Client: A phenylalanine sits just past a helix in my target, a sequence from Paucilactobacillus acetyl-CoA carboxylase, and my nanobody's loops gather around it.

Target: MIETVKQASELIIERLDKAFKPKLHHRYQLMVVDNVYDQTYNFFLDIWHQHNRRRSIPLHSVVTYELQFLEQVINQITANTNLTIVYINFHQQRWPLSQRIIYGRTLDVNKQRKS

Starting nanobody: QVQLQESGGGLVMTGGSLRLSCAVSGRTSSVAAVAWFRQAPGKEREFVSGMRWLTDRTYSADSVKDRFTISRDKTKNTVYLQMNSLKPEDTAVYYCAAITKFDFGSYDLPDAYNYWGQGTQVTVSS

A model of the two together, with the target as the first chain:
Amino acid sequence: MIETVKQASELIIERLDKAFKPKLHHRYQLMVVDNVYDQTYNFFLDIWHQHNRRRSIPLHSVVTYELQFLEQVINQITANTNLTIVYINFHQQRWPLSQRIIYGRTLDVNKQRKS
Amino acid sequence: QVQLQESGGGLVMTGGSLRLSCAVSGRTSSVAAVAWFRQAPGKEREFVSGMRWLTDRTYSADSVKDRFTISRDKTKNTVYLQMNSLKPEDTAVYYCAAITKFDFGSYDLPDAYNYWGQGTQVTVSS
């Protein structure tokens, strides 16, 4: 089965909205991890509530391991949603369509392989 | 380039119900969410209830979430606010507003919304 950009983006948006709790002191961000070991792009919703530790809720794993496909998924998500997106282990790769550099956090690649 | 027009306000007795309508026109494909705000005399605008355009997920202020329901008619691009069990403190001018990029952190702030209707008066009497 081949997942489309529309299918991936709509599933992620639906799961984002389902997790949305309209209460004060909640903070949200989307975390996108380049899992080179499994060759997937993994999407998580990070939630902070007051003084609690950050929770990460898995949203979806994109198994089409192509950066252009991921860029299209991200573009569909951000078309009408303003959400901080944190990119993990992209190592300043460049988006194929926009040619912008992917700024984000870098984790030890060896630690990624053990997960 | 989004236009909003409210209707359905009026005078109603305590415990009664009203249904407000918000007609959304223009470039409706750019709308990310529509929300209702209200403003009582001498007070600031406050969030009442909102709806994500893409997913139809709804969110409401705690003070009204058991009594007010937001919905829409996709064929008419019309958003409704069903207000039940009305109280005198619900008396206000009700506004619908639209935003083109939804933000989970500011969904309840009037300043986050790009487009506004002119408002409709709701008066709840004893």

Consultant: That is target Phe20, numbering each chain sequentially rather than by an antibody scheme. Every structure and outcome here is computed, with no experimental confirmation. Each trial is compared with the parent sequence, the best design so far.

Client: Binder Ala32 grazes target Asn80, while binder Arg57 forms a salt bridge with target Glu14 and lies against Asp17 and Lys18. Does A32L+R57Y reduce predicted binding?

Consultant: Yes, sharply, leaving no reliable placement. Tyrosine cannot keep the salt bridge, and leucine may crowd Asn80; either could be responsible.

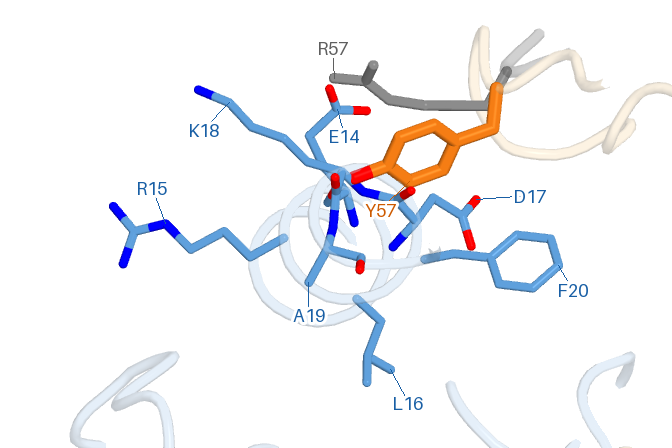
R57Y overlaid on the parent pose near target Glu14, Asp17 and Lys18, with the old side chain gray, the new orange and target residues blue. In every panel, a dashed line is a polar contact in that particular model; a bond that most other predictions lack is treated as absent in the text.

Client: Binder Leu54 rests on target Ile13, and binder Asp108 has no steady contact. Would L54F+D108S beat the parent sequence?

Consultant: Probably not; it falls far short, with no dependable pose. A rigid ring may fit the helix poorly, though losing Asp108 could also matter.

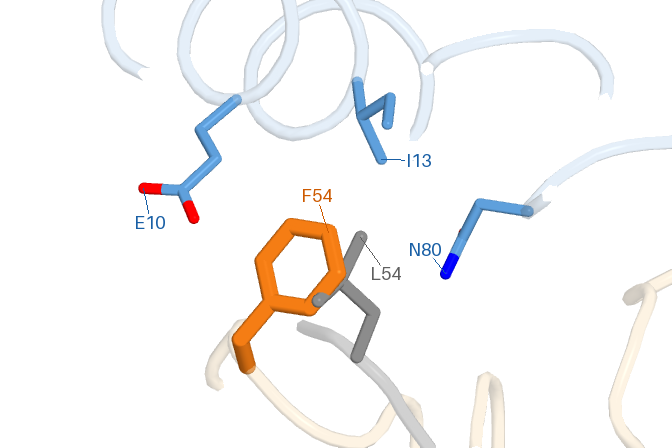
L54F near target Glu10, Ile13 and Asn80.

Client: Binder Lys101 hydrogen-bonds to target Thr78's backbone and touches Asn80 and Asn82. Binder Phe104 nestles among target Leu16, Phe20, Tyr28 and Leu83. Is K101R+F104L beneficial, detrimental or neutral?

Consultant: Strongly detrimental in the prediction, and the pose is uncertain. Leucine may underfill that hydrophobic pocket, or arginine's broader tip may not fit.

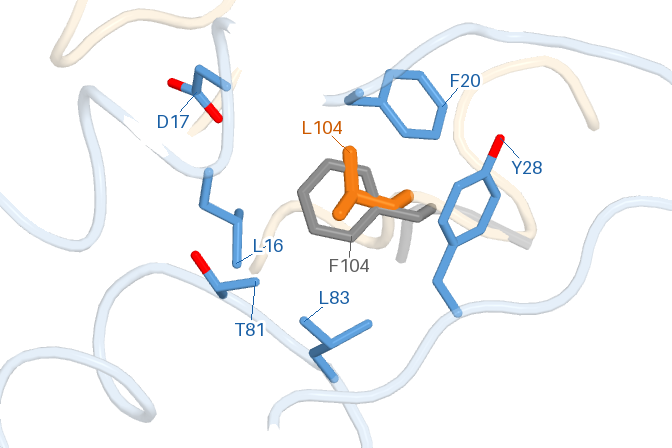
F104L among target Leu16, Phe20, Tyr28 and Leu83.

Client: Binder Arg52 makes a salt bridge with target Asp17 and a hydrogen bond to Thr81. Is complex formation favoured by R52K+F104W, which also replaces the pocket phenylalanine?

Consultant: It is predicted to be heavily disfavoured, with no settled pose. Lysine has less hydrogen-bonding reach, and tryptophan may be oversized.

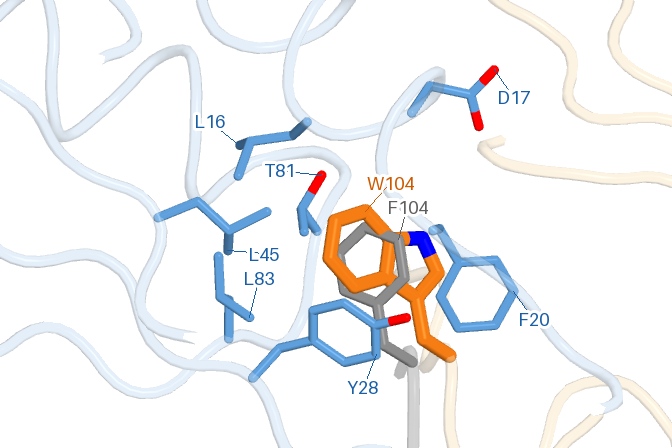
F104W among target Leu16, Phe20, Tyr28 and Leu45.

Client: Beside binder Phe104, Tyr107 covers target Phe20 and Pro22 and hydrogen-bonds to the proline's backbone. Is F104I+Y107L better, worse or the same?

Consultant: Much worse, as modelled, and it cannot be placed reliably. Removing both rings plausibly costs the flat surfaces that enclose Phe20.

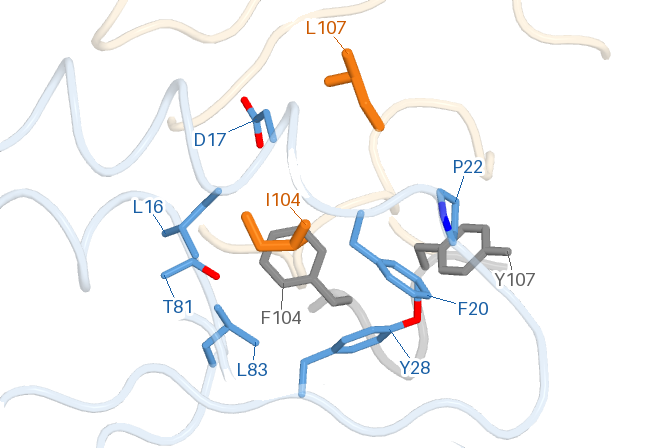
F104I+Y107L around target Phe20, Pro22 and Tyr28.

Client: Binder Thr55 touches and hydrogen-bonds to target Asp17. Does T55D reduce predicted binding?

Consultant: Yes, greatly, and no clear pose emerges. This single change probably puts a repelling negative charge beside Asp17 and Glu14.

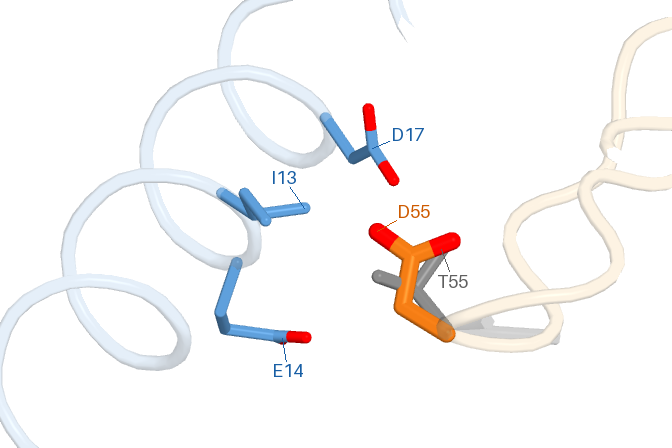
T55D overlaid on the parent pose near target Ile13, Glu14 and Asp17.

Client: Binder Phe102, like Tyr107, leans on target Phe20, and its backbone pairs with those of Asn80 and Asn82. Would F102Y+Y107F outperform the parent sequence?

Consultant: Probably not; it lags far behind, without a trustworthy pose. Both rings survive, so either the added hydroxyl is unwelcome or the removed one is needed, perhaps for bonding to Pro22.

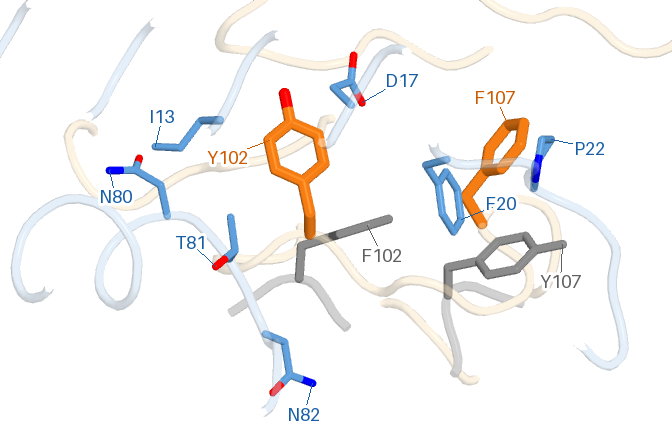
F102Y+Y107F near target Phe20, Pro22 and Asn82.

Client: Binder Tyr59 lies against target Phe20 and Pro22. Which label fits Y59R?

Consultant: Severely detrimental by prediction, with the placement unresolved. A flexible, charged side chain is probably a poor substitute for a ring on this nonpolar patch.

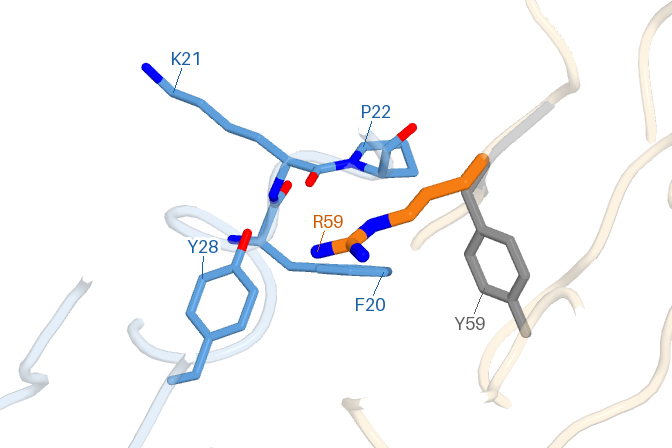
Y59R overlaid on the parent pose near target Phe20, Lys21 and Pro22.

Client: Binder Ala32 skims target Asn80, and Phe104 occupies the pocket. Does A32S+F104I favour the complex?

Consultant: It is plainly disfavoured in the model. Ser32 still only brushes Asn80, while Ile104 keeps target Phe20 and Tyr28 but loses Leu16 and Leu83, suggesting an underfilled pocket. Binder Arg57 leaves Lys18 and bonds to Asp17's backbone.

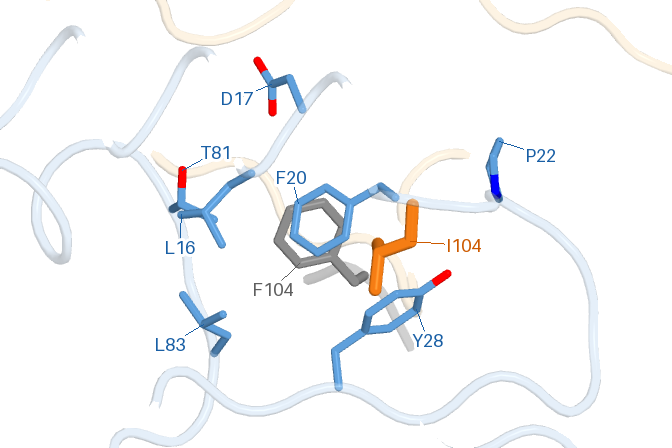
F104I near target Leu16, Phe20, Tyr28 and Leu83.

Client: Binder Ala33 has no lasting contact, and Asp103 touches and hydrogen-bonds to target Asn82. How does A33M+D103L compare?

Consultant: It is predicted to be far worse, with no credible pose. Leucine's side chain cannot make that bond, and methionine might disturb the binder's own packing.

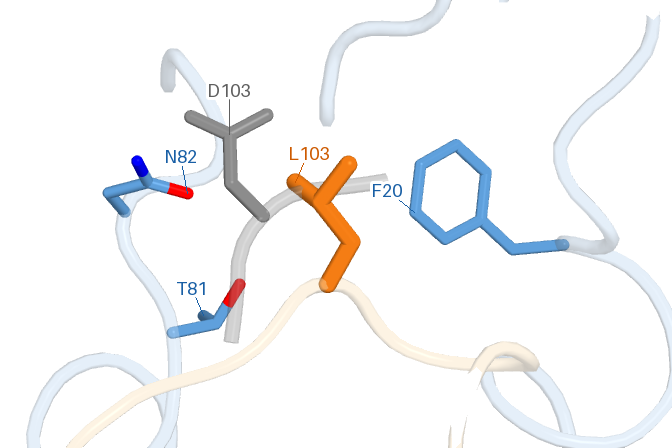
D103L near target Thr81 and Asn82.

Client: With binder Ala32 near target Asn80 and Leu54 on Ile13, does A32L+L54R weaken predicted binding?

Consultant: Yes, badly; the pose is indeterminate. Arginine may suit the hydrophobic Ile13 poorly. Both leucine variants at 32 fare badly, hinting at limited room, but neither isolates that change.

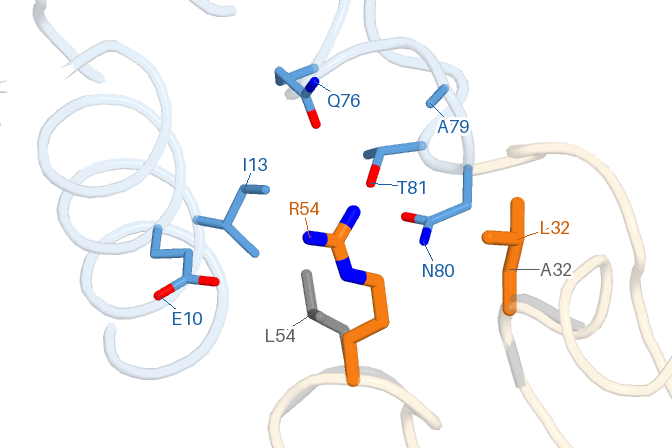
A32L+L54R overlaid on the parent pose near target Glu10, Ile13 and Asn80.

Client: Binder Arg52 pairs with target Asp17, and Phe102 meets Phe20. If built, would R52T+F102L beat the parent sequence?

Consultant: Probably not, by a wide margin, and no firm pose appears. Losing the salt bridge, the ring or both could explain it.

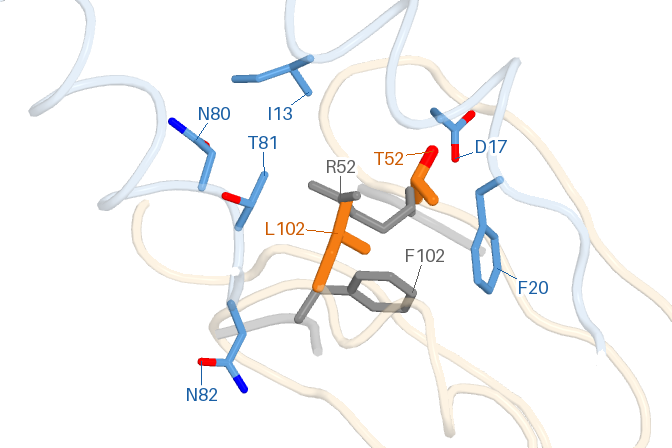
R52T+F102L near target Asp17, Phe20 and Asn82.

Client: Binder Asp103 bonds to target Asn82, next to Phe104 in the pocket. What label would you give D103N+F104R?

Consultant: Highly detrimental, as computed, with the pose in doubt. Asparagine can still hydrogen-bond, so a charge in the hydrophobic pocket is the likelier, though unproven, cause.

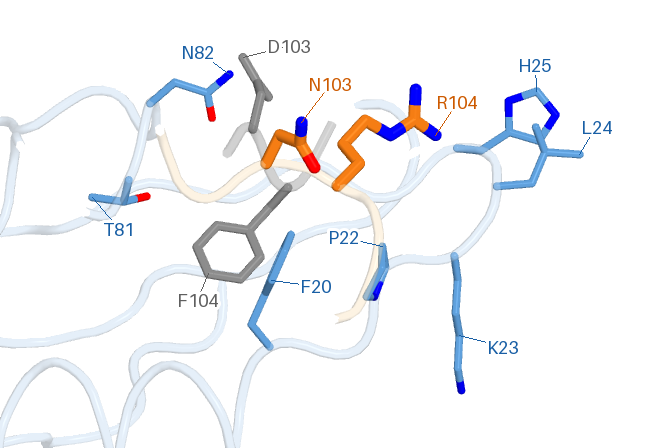
D103N+F104R near target Phe20, His25 and Asn82.

Client: Binder Phe104 contacts target Leu16, Phe20, Tyr28 and Leu83. Is the complex favoured or disfavoured by F104Y?

Consultant: Strongly favoured in the prediction, making this the parent sequence. Tyr104 keeps those contacts, adds target Thr81 and Asp17, and hydrogen-bonds to Asp17. The same-sized ring probably preserves the fit while its hydroxyl reaches the pocket's polar rim. Binder Leu54 gains target Glu10 and Thr55 gains Ile13, though Arg52 loses its bond to Thr81.

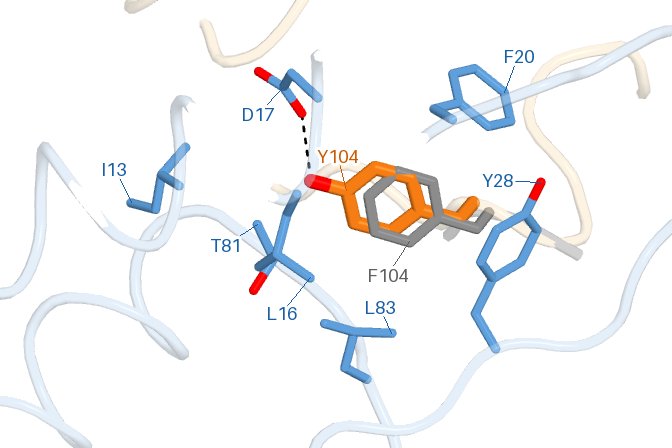
F104Y among target Leu16, Asp17, Phe20, Tyr28 and Thr81.

Client: Binder Lys101 bonds to target Thr78's backbone, and Tyr107 engages Phe20 and Pro22. Is K101S+Y107N better, worse or the same?

Consultant: Far worse, as predicted. The pose shifts: Ser101 only skims target Thr78 through Asn82, and Asn107 retains just Phe20. Binder Arg57 loses its Glu14 salt bridge, and Asp103 leaves Asn82. The shorter side chains seemingly cannot anchor CDR3.

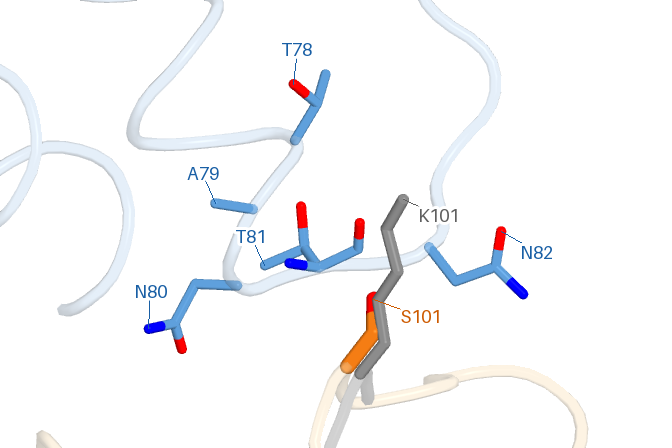
K101S near target Thr78, Asn80 and Asn82.

Client: Binder Ala32 and Thr100 both graze target Asn80, and Thr100 also grazes Ala79. Does A32S+T100V reduce predicted binding?

Consultant: No, it plainly increases it, and both changes carry forward. Ser32 now rests against Asn80 and hydrogen-bonds to its backbone, while Val100 stays peripheral. That bond may help, but it is absent with A32S+F104I, so it seems to depend on context, and neither change earns sole credit.

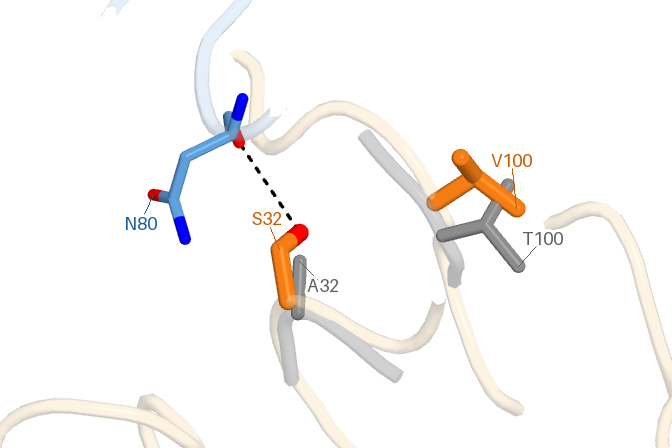
A32S+T100V near target Asn80.

Client: Binder Leu54 touches target Glu10 and Ile13; Lys101 bonds to Thr78's backbone and lies along Ala79, Thr81 and Asn82. Would L54H+K101S beat the parent sequence?

Consultant: Probably not; it falls well short, with no convincing pose. Serine lacks lysine's reach, and histidine is more polar than leucine. Either could hurt.

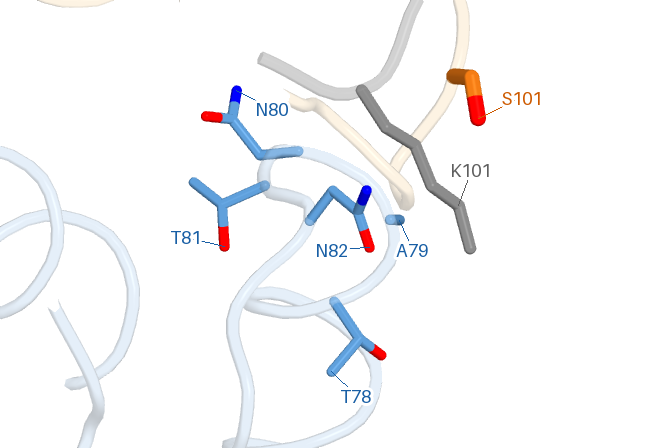
K101S overlaid on the parent pose near target Thr78, Ala79 and Asn82.

Client: Neither binder Asp56 nor Ile99 steadily touches the target. Is D56G+I99V beneficial, detrimental or neutral?

Consultant: Plainly beneficial in the prediction, so both are kept. Neither new residue makes steady contact, but binder Arg57 trades its Glu14 salt bridge and Lys18 contact for hydrogen bonds to the backbones of target Asp17 and Phe20. Glycine may let CDR2 relax, though the contacts don't establish the cause.

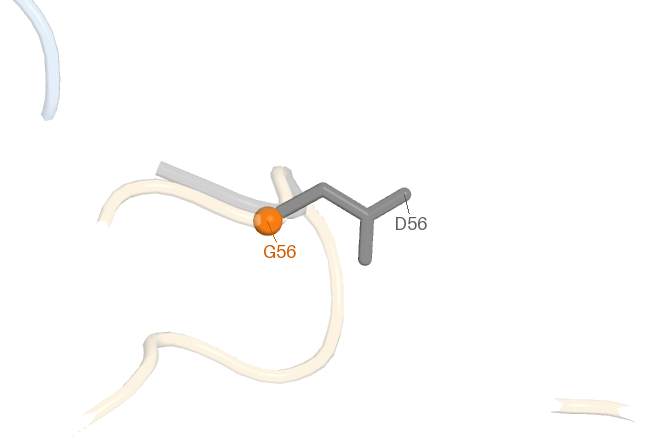
D56G, with no target residue close enough to draw.

Client: Which design is best overall?

Consultant: The one carrying A32S+D56G+I99V+T100V+F104Y, predicted to bind far better than the start, with a confidently modelled interface.

Final nanobody: QVQLQESGGGLVMTGGSLRLSCAVSGRTSSVSAVAWFRQAPGKEREFVSGMRWLTGRTYSADSVKDRFTISRDKTKNTVYLQMNSLKPEDTAVYYCAAVVKFDYGSYDLPDAYNYWGQGTQVTVSS

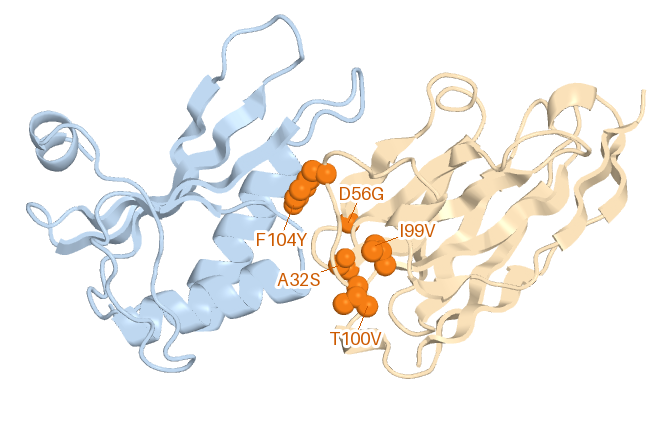
The final complex, target pale blue and binder pale orange, with changed side chains as orange spheres.

Client: What does this target want from a binder?

Consultant: The predictions favour tyrosine at binder position 104, filling the hydrophobic pocket and bonding to target Asp17, with binder Tyr59, Phe102 and Tyr107 gathered around target Phe20. Along the helix, they favour binder Arg52, Thr55 and Arg57 as partners for Asp17, and Leu54 on Ile13. The target stretch from Thr78 to Asn82 suits a small donor like Ser32, the long Lys101, Phe102's backbone and the polar Asp103.

They argue most directly against a negative charge at binder 55 and arginine at 59. Paired changes also caution against aliphatic, oversized or charged residues at 104, bulk at 32, and shorter side chains at 101 or 107.